Scientist: The target is a CBS domain-containing protein from Candidatus Thermoplasmatota: MEKICIRDIMSENPVMINKKASVLDAVKEMKSEMVGSIIVVEDGKPIGILTESDILRKIVAEEKDAAKVAVEEVMSSPPITISPDANIEEAVKIMGKYKIRRLPVVENGKLIGMVTERDIMQVSPLIMDIIEEWAEINRQRLAYRKEKKFMSGKCEECGMLSQRLLNVDGRLLCESCAEIVG

The starting design is a 94-residue minibinder: SQMEREMQKILDDLQKNVADIMKESIRKGIPLDESDAMFEKEIVKFIYAQFKTFIKWQGKGEPNAFKFYKEQIAALKEVLKEIKKFIDDWMANN

In silico complex, binder last:
Amino acid sequence: MEKICIRDIMSENPVMINKKASVLDAVKEMKSEMVGSIIVVEDGKPIGILTESDILRKIVAEEKDAAKVAVEEVMSSPPITISPDANIEEAVKIMGKYKIRRLPVVENGKLIGMVTERDIMQVSPLIMDIIEEWAEINRQRLAYRKEKKFMSGKCEECGMLSQRLLNVDGRLLCESCAEIVG
Amino acid sequence: SQMEREMQKILDDLQKNVADIMKESIRKGIPLDESDAMFEKEIVKFIYAQFKTFIKWQGKGEPNAFKFYKEQIAALKEVLKEIKKFIDDWMANN
Repeated sequence: MEKICIRDIMSENPVMINKKASVLDAVKEMKSEMVGSIIVVEDGKPIGILTESDILRKIVAEEKDAAKVAVEEVMSSPPITISPDANIEEAVKIMGKYKIRRLPVVENGKLIGMVTERDIMQVSPLIMDIIEEWAEINRQRLAYRKEKKFMSGKCEECGMLSQRLLNVDGRLLCESCAEIVG
Repeated sequence: SQMEREMQKILDDLQKNVADIMKESIRKGIPLDESDAMFEKEIVKFIYAQFKTFIKWQGKGEPNAFKFYKEQIAALKEVLKEIKKFIDDWMANN
């Protein structure tokens, strides 16, 4: 079974800001992009993340001027990230463990994308509905298989070992031979 | 829209591949267990391809991105009905 990687589902336009930008500049960008956190970069490398919680606790509560503080001074560092080769389950576990909703995707030290809890959660009920429908179809097939008694042993036509011998006119035949003579 | 065309291509590929699996299963006498695995692979591939398209266009600000994704999942449900009918017919004749 092919695994779906984060690379296949990530957004390729992450919201970011330079480490030397002011906290006020970051807040304006967060407002404009309607995001609760912003990735702090240096030369394309993610070096931190600035969250609303960081701003509340480190700027507002400390009565600092957001225009005079650089984001690198108050950001959370190092940023929690995920590889593009990881799967969705790993992403969800990281988001839950660290209570974050936006997860930067990093490859070879470079920020290449973003995966968000919102996007995953929007589609999850629809995907679960499909999984349940497919599971029901498989359940019906498995019940059919159990109702037909299958024997294991040697096919009386071709001599091959089979786990699925069928009784065809008193002969025990593998599925291939049974299909030919049936 | 461009998003709709991209999603339709993915749906067309699903429908073709499912039909091909059905034809080959009859022609070659593929066991039902093996055909089910082939169908499942196509279903999973479709879900993730459409999700990737949804993420791309939602990131570009497409206001109907989720609506279009829902329509593709509804189309997948119709394909599941076709697969179920194929399996039911196979079981009735074997």

Where do they meet?

Colleague: The binder's second and third helices lie against the target's N-terminal segment and its helical residues from Arg118 to Lys148. There the target offers hydrophobic side chains, including Ile9, Val123, Leu126, Ile130 and Trp134, among charged ones such as Asp8, Asp119 and Arg141. All structures and outcomes here are computed predictions, not measurements.

Scientist: Would you expect F51T with I73M to destabilise the complex?

Colleague: No, it is likely stabilised greatly, and this mutant becomes the working design. On the binder's second helix, Thr51 touches target Ile9 and Val123 as phenylalanine does, with less bulk. On the third, flexible Met73 keeps target Leu126 and trades Ile130 for Ile127. Either replacement could help the helices settle.

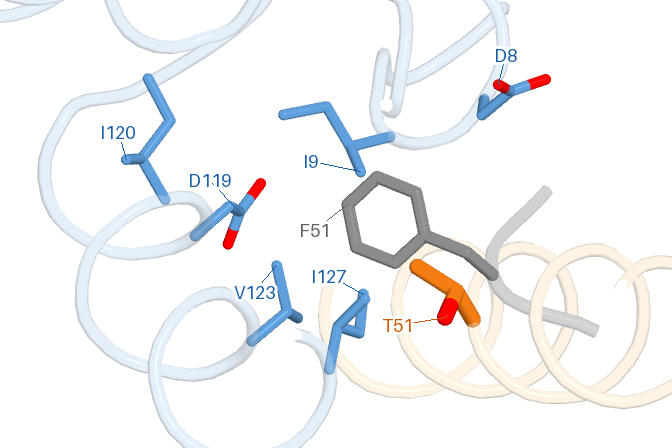
F51T near target Ile9 and Val123, with the old side chain gray, the new one orange and target residues blue. Each close-up shows one of several predicted models, with close polar atoms joined by dashes; the description keeps to bonds found in a majority of the models.

Scientist: What do K77I and L80Y do to target engagement?

Colleague: They probably weaken it greatly, and no reliable pose emerges. Isoleucine cannot keep binder Lys77's salt bridge to target Asp129, and tyrosine may crowd the spot where binder Leu80 meets target Ile130 and Glu133.

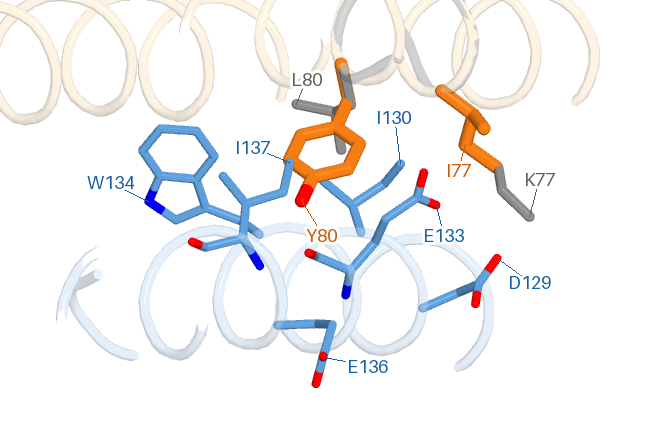
K77I and L80Y laid onto the earlier pose, beside target Asp129, Ile130 and Glu133.

Scientist: What affinity change is expected for D36M, T51I and I55L?

Colleague: A predicted decrease. Binder Met36 exchanges a salt bridge to target Arg141 for added packing against Trp134 and Asn138. Binder Ile51 touches target Ile127 instead of Val123, and binder Leu55 loses target Ser11. The contacts don't single out a cause.

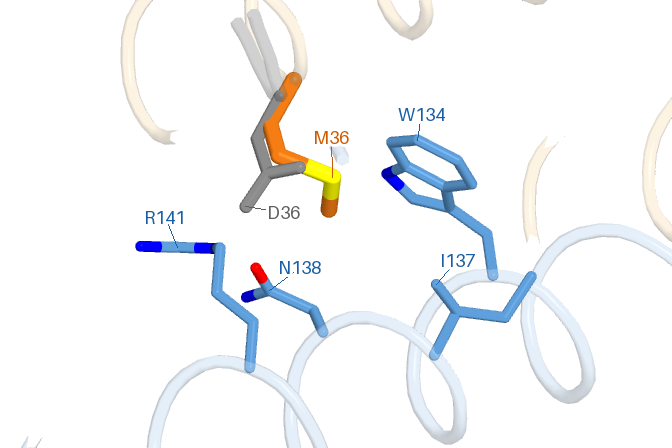
D36M beside target Trp134, Asn138 and Arg141.

Scientist: Would F39L with I55Q bind better or worse than the working design?

Colleague: Worse, by prediction. Binder Leu39 hardly reaches target Trp134, where phenylalanine rests. Binder Gln55 hydrogen-bonds to the backbone of target Ile9 but gives up packing against Ile9, Ser11 and Asp119, perhaps a poor exchange.

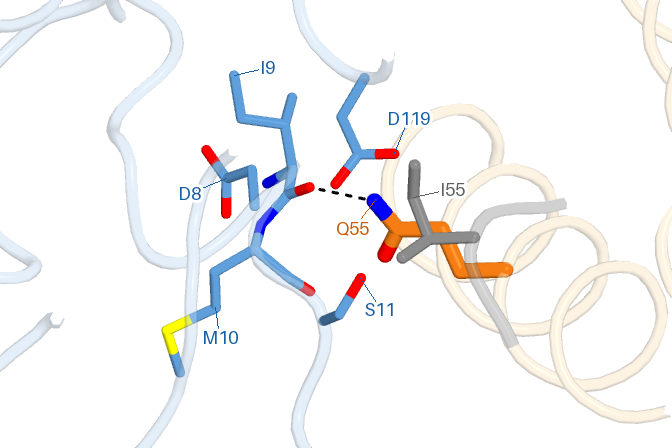
I55Q beside target Ile9, Ser11 and Asp119.

Scientist: How do F54W, I55Y and Q58W alter the interaction?

Colleague: The modelled interaction is greatly diminished. Binder Trp58 lies against target Asp119 without glutamine's hydrogen bonds to Asp119 and Gln122, and binder Tyr55 keeps only target Ile9. With binder Trp54 also against that aspartate, the rings may crowd a polar patch.

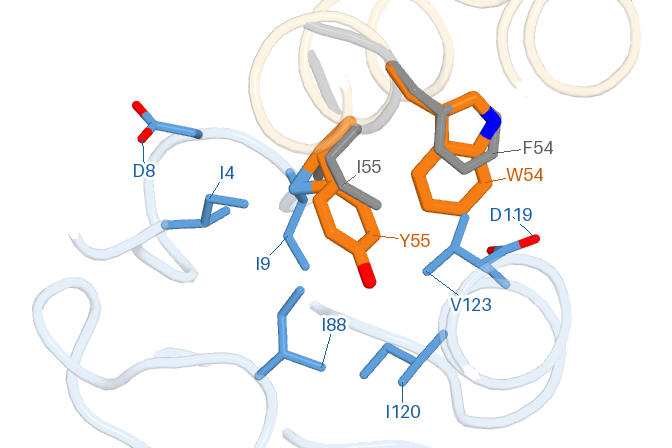
F54W and I55Y near target Ile9, Asp119 and Val123, with the old binder laid onto the new pose.

Scientist: Is the mutant with L32V and K52F a stronger binder?

Colleague: No, it is predicted to be far weaker. Binder Lys52 hydrogen-bonds to the backbone of target Arg7, rests on Asp8 and pairs with Glu12, whereas phenylalanine just grazes Asp8. The shorter binder Val32 also loses target Tyr144.

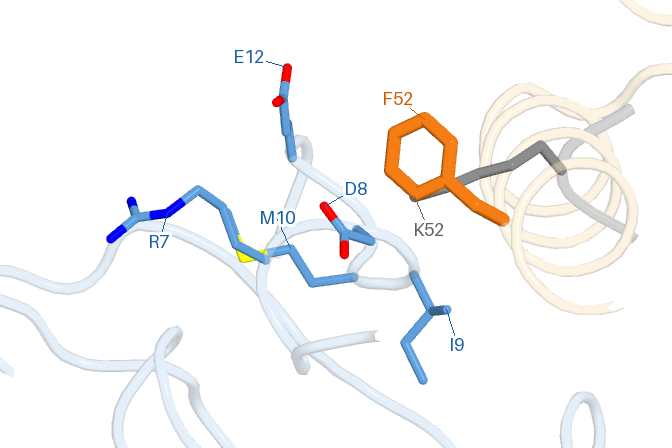
K52F beside target Arg7, Asp8 and Glu12.

Scientist: Would I47M, K52L and K77L destabilise the complex?

Colleague: Yes, it is likely destabilised. The leucines still touch the target but cannot make the lysines' salt bridges to its Glu12 and Asp129, and binder Met47 loses target Ile127. Packing alone may not compensate at these acidic spots.

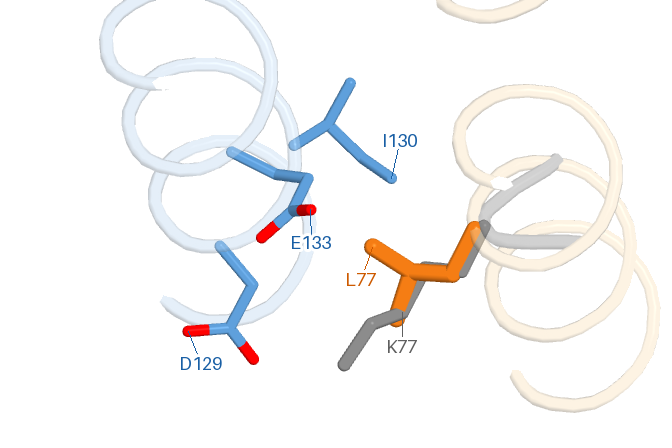
K77L beside target Asp129, Ile130 and Glu133.

Scientist: Predict the consequence of F39L and K52Y for engagement.

Colleague: Probably weaker engagement. Binder Leu39 again only brushes target Trp134. Binder Tyr52 skims target Asp8 and Glu12, its hydroxyl apparently no substitute for a positive charge.

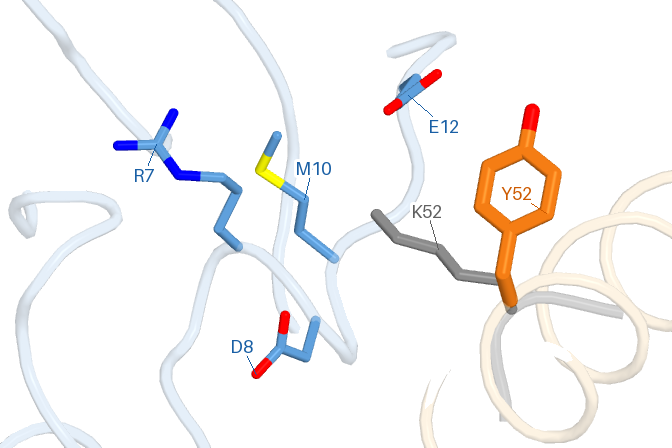
K52Y near target Arg7, Asp8 and Glu12.

Scientist: How should affinity change with T51L and M73F?

Colleague: A large decrease is expected. Binder Leu51 adds target Asp8 and binder Phe73 adds target Ile130, yet other binder residues lose contacts with target Met1, Arg7 and Ile130. The extra bulk may disturb how the helices sit.

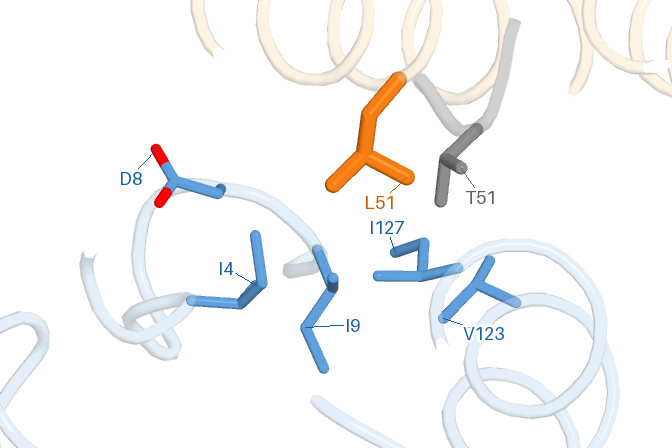
T51L among target Asp8, Ile9 and Val123.

Scientist: Would K52L with K70E bind better or worse?

Colleague: Far worse, in the prediction. Binder Leu52 leaves lysine's polar partners for target Ile4, and binder Glu40 loses target Met1. Binder Glu70 sits against target Leu126, which lysine scarcely reaches, putting an acid on a nonpolar surface.

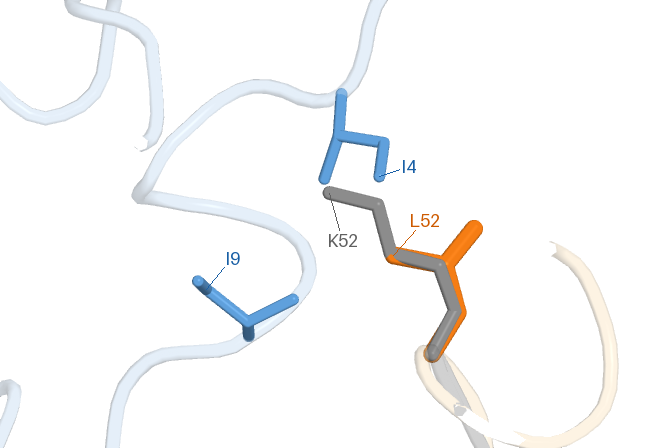
K52L near target Ile4 and Ile9, with the old binder laid onto the new pose.

Scientist: What happens to the interaction with E40Y and K52H?

Colleague: It is predicted to diminish greatly, leaving no dependable pose. Binder Glu40 hydrogen-bonds to target Trp134 and the Met1 backbone, linking both parts of the site. Tyrosine may break that link, while histidine is shorter than lysine and mostly uncharged.

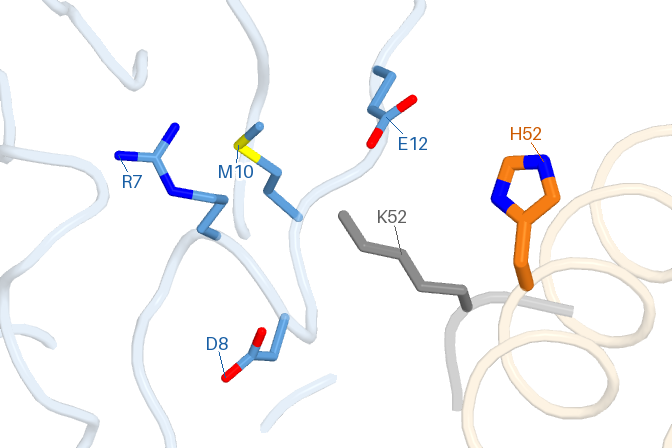
K52H laid onto the earlier pose, beside target Arg7, Asp8 and Glu12.

Scientist: Do D36M and I87Q make a stronger binder?

Colleague: Yes, predicted stronger, and this becomes the working design. Binder Ile87 hardly meets target Ile137, but glutamine hydrogen-bonds to its backbone and to Arg141. Binder Met36 lies against target Trp134 and Arg141, and the arginine's salt bridge passes from binder Asp36 to Asp33. The pair may work by adding packing while keeping polar partners for that arginine.

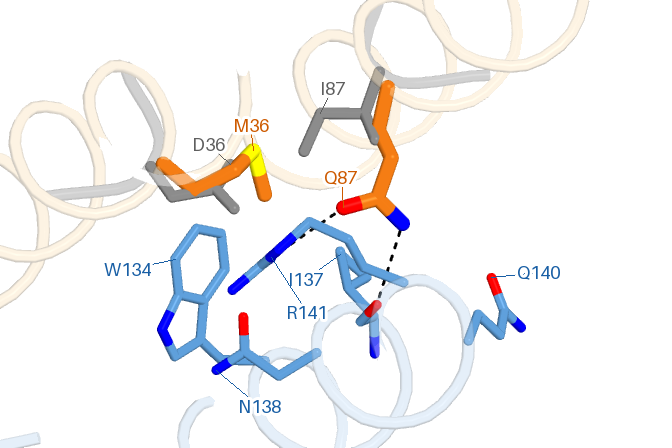
D36M and I87Q beside target Trp134, Ile137 and Arg141.

Scientist: Would you expect F39I and Y48H to destabilise the complex?

Colleague: No, stability likely stays about the same, so neither is kept. Binder Ile39 regains contact with target Trp134, and binder His48 adds hydrogen bonds to target Asp8 and the Lys3 backbone. Binder Lys52 loses its bond to target Arg7, possibly offsetting them.

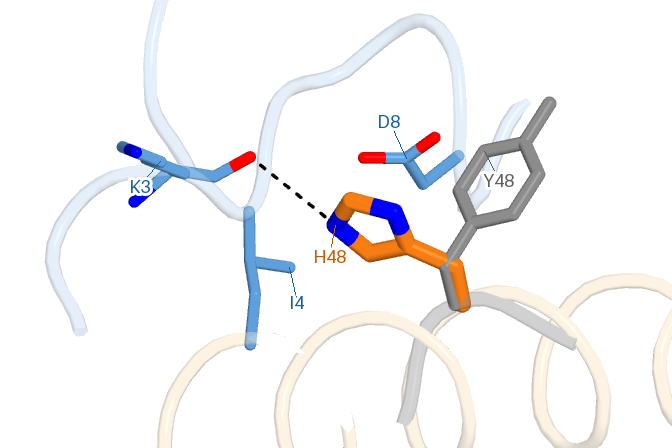
Y48H beside target Lys3, Ile4 and Asp8.

Scientist: What do you predict for engagement with F54P and F66Y?

Colleague: Probably much weaker engagement. Together the binder's two phenylalanines cover target Gln122, Val123 and Leu126. Neither replacement holds a lasting contact, and the binder shifts, plausibly because proline disrupts its second helix.

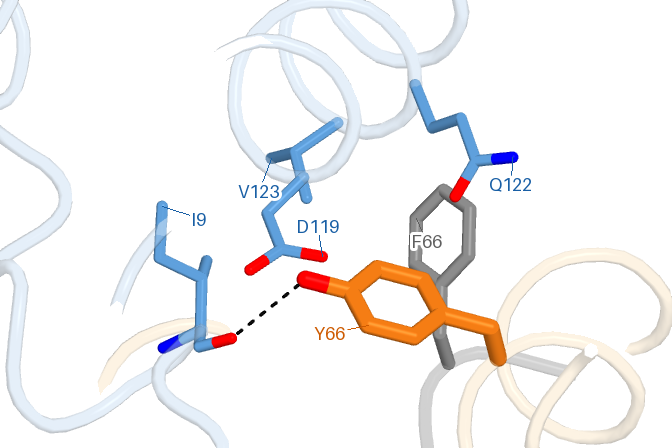
F66Y with target Gln122 and Val123, the old binder laid onto the new pose.

Scientist: What is the expected affinity change for I30Q, E40N and I83R?

Colleague: A large predicted decrease, with no trustworthy pose. Asparagine may be too short for binder Glu40's hydrogen bonds, and arginine brings charge where binder Ile83 meets target Trp134. Binder Ile30, in a loop, has no stable target contact to lose.

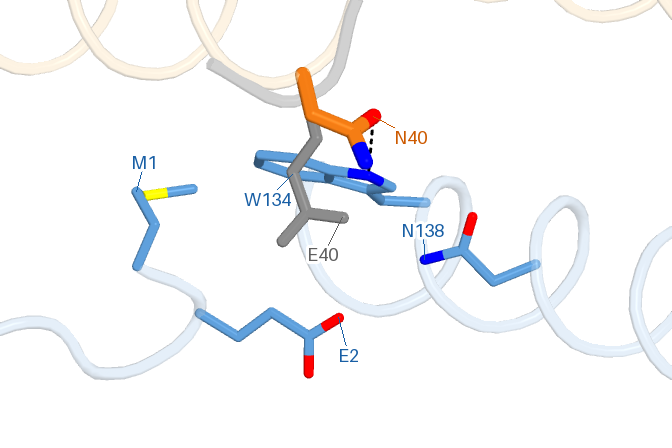
E40N with target Met1, Glu2 and Trp134.

Scientist: Would Y48K, Q58K and Y69F bind better or worse than the working design?

Colleague: Better, by prediction, and all three are carried forward. Binder Lys48 keeps target Asp8 and adds Ile4. Binder Lys58 turns a hydrogen bond with target Asp119 into a salt bridge and still bonds to Gln122, though near the positive Arg118. Binder Phe69 covers target Val123 and Leu126 as tyrosine does. Lysines beside aspartates may help, but no replacement is isolated.

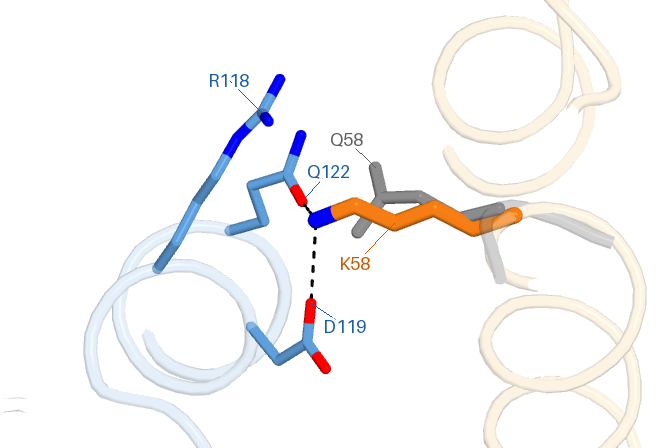
Q58K beside target Arg118, Asp119 and Gln122.

Scientist: How do K58Q and F69M alter the interaction?

Colleague: They leave the modelled interaction essentially unaltered, and the working design stays. Binder Gln58 hydrogen-bonds to target Asp119 and Gln122, while binder Met69 loses target Val123 and only grazes Leu126. Neither the salt bridge nor the ring seems essential.

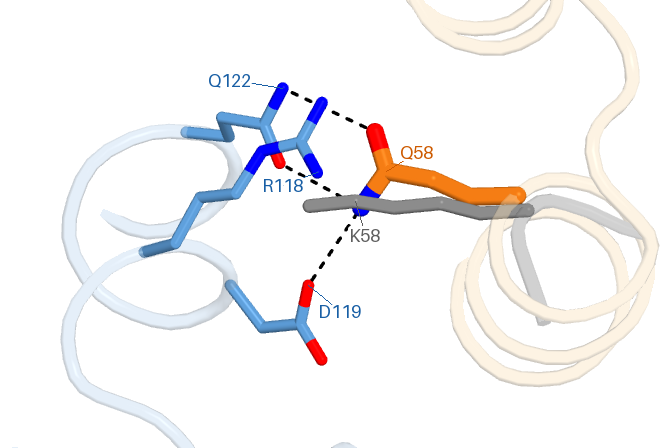
K58Q beside target Arg118, Asp119 and Gln122.

Scientist: Is the mutant with F54Y, F66L and M73F a stronger binder?

Colleague: No, it is expected to bind about as well, and is not kept. Binder Tyr54 gains a hydrogen bond to target Gln122, binder Leu66 loses target Leu126, and binder Phe73 adds target Ile130. Tolerance of M73F here hints that T51L is the trouble in their earlier pairing, though the backgrounds differ.

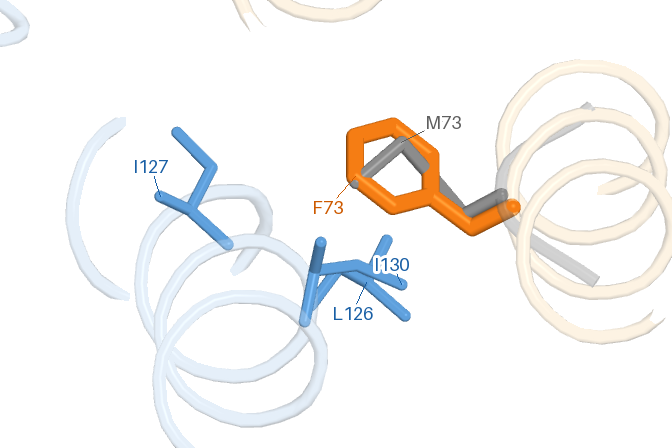
M73F beside target Leu126, Ile127 and Ile130.

Scientist: Which design comes out best overall?

Colleague: The one carrying D36M, Y48K, F51T, Q58K, Y69F, I73M and I87Q, predicted to bind far better than the start: SQMEREMQKILDDLQKNVADIMKESIRKGIPLDESMAMFEKEIVKFIKAQTKTFIKWKGKGEPNAFKFFKEQMAALKEVLKEIKKFQDDWMANN

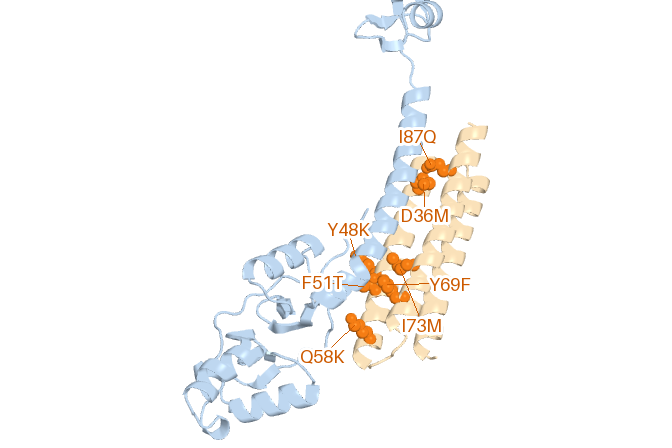
The final complex, target pale blue and binder pale orange, with side chains that differ from the start as orange spheres.

Scientist: What does this target want from a binder?

Colleague: The predictions favor a hydrophobic core edged with polar partners, though replacements made in groups leave individual roles inferred. Binder Ile47, Phe54, Phe66 and Met73 cover the target from Val123 to Ile130, while binder Met36, Phe39, Leu80 and Ile83 surround target Trp134. Against target Ile9, they favor a small threonine at binder position 51 and isoleucine at 55.

At the edges, they favor binder Glu40 linking target Met1 and Trp134, binder Gln87 and Asp33 holding target Arg141, and lysines at binder positions 48, 52 and 77 near target acids. Binder position 58 takes lysine or glutamine. They disfavor trading binder Lys52 or Lys77 for uncharged residues, replacing Glu40, enlarging Thr51, crowding large rings around target Asp119, and putting proline in the binder's second helix.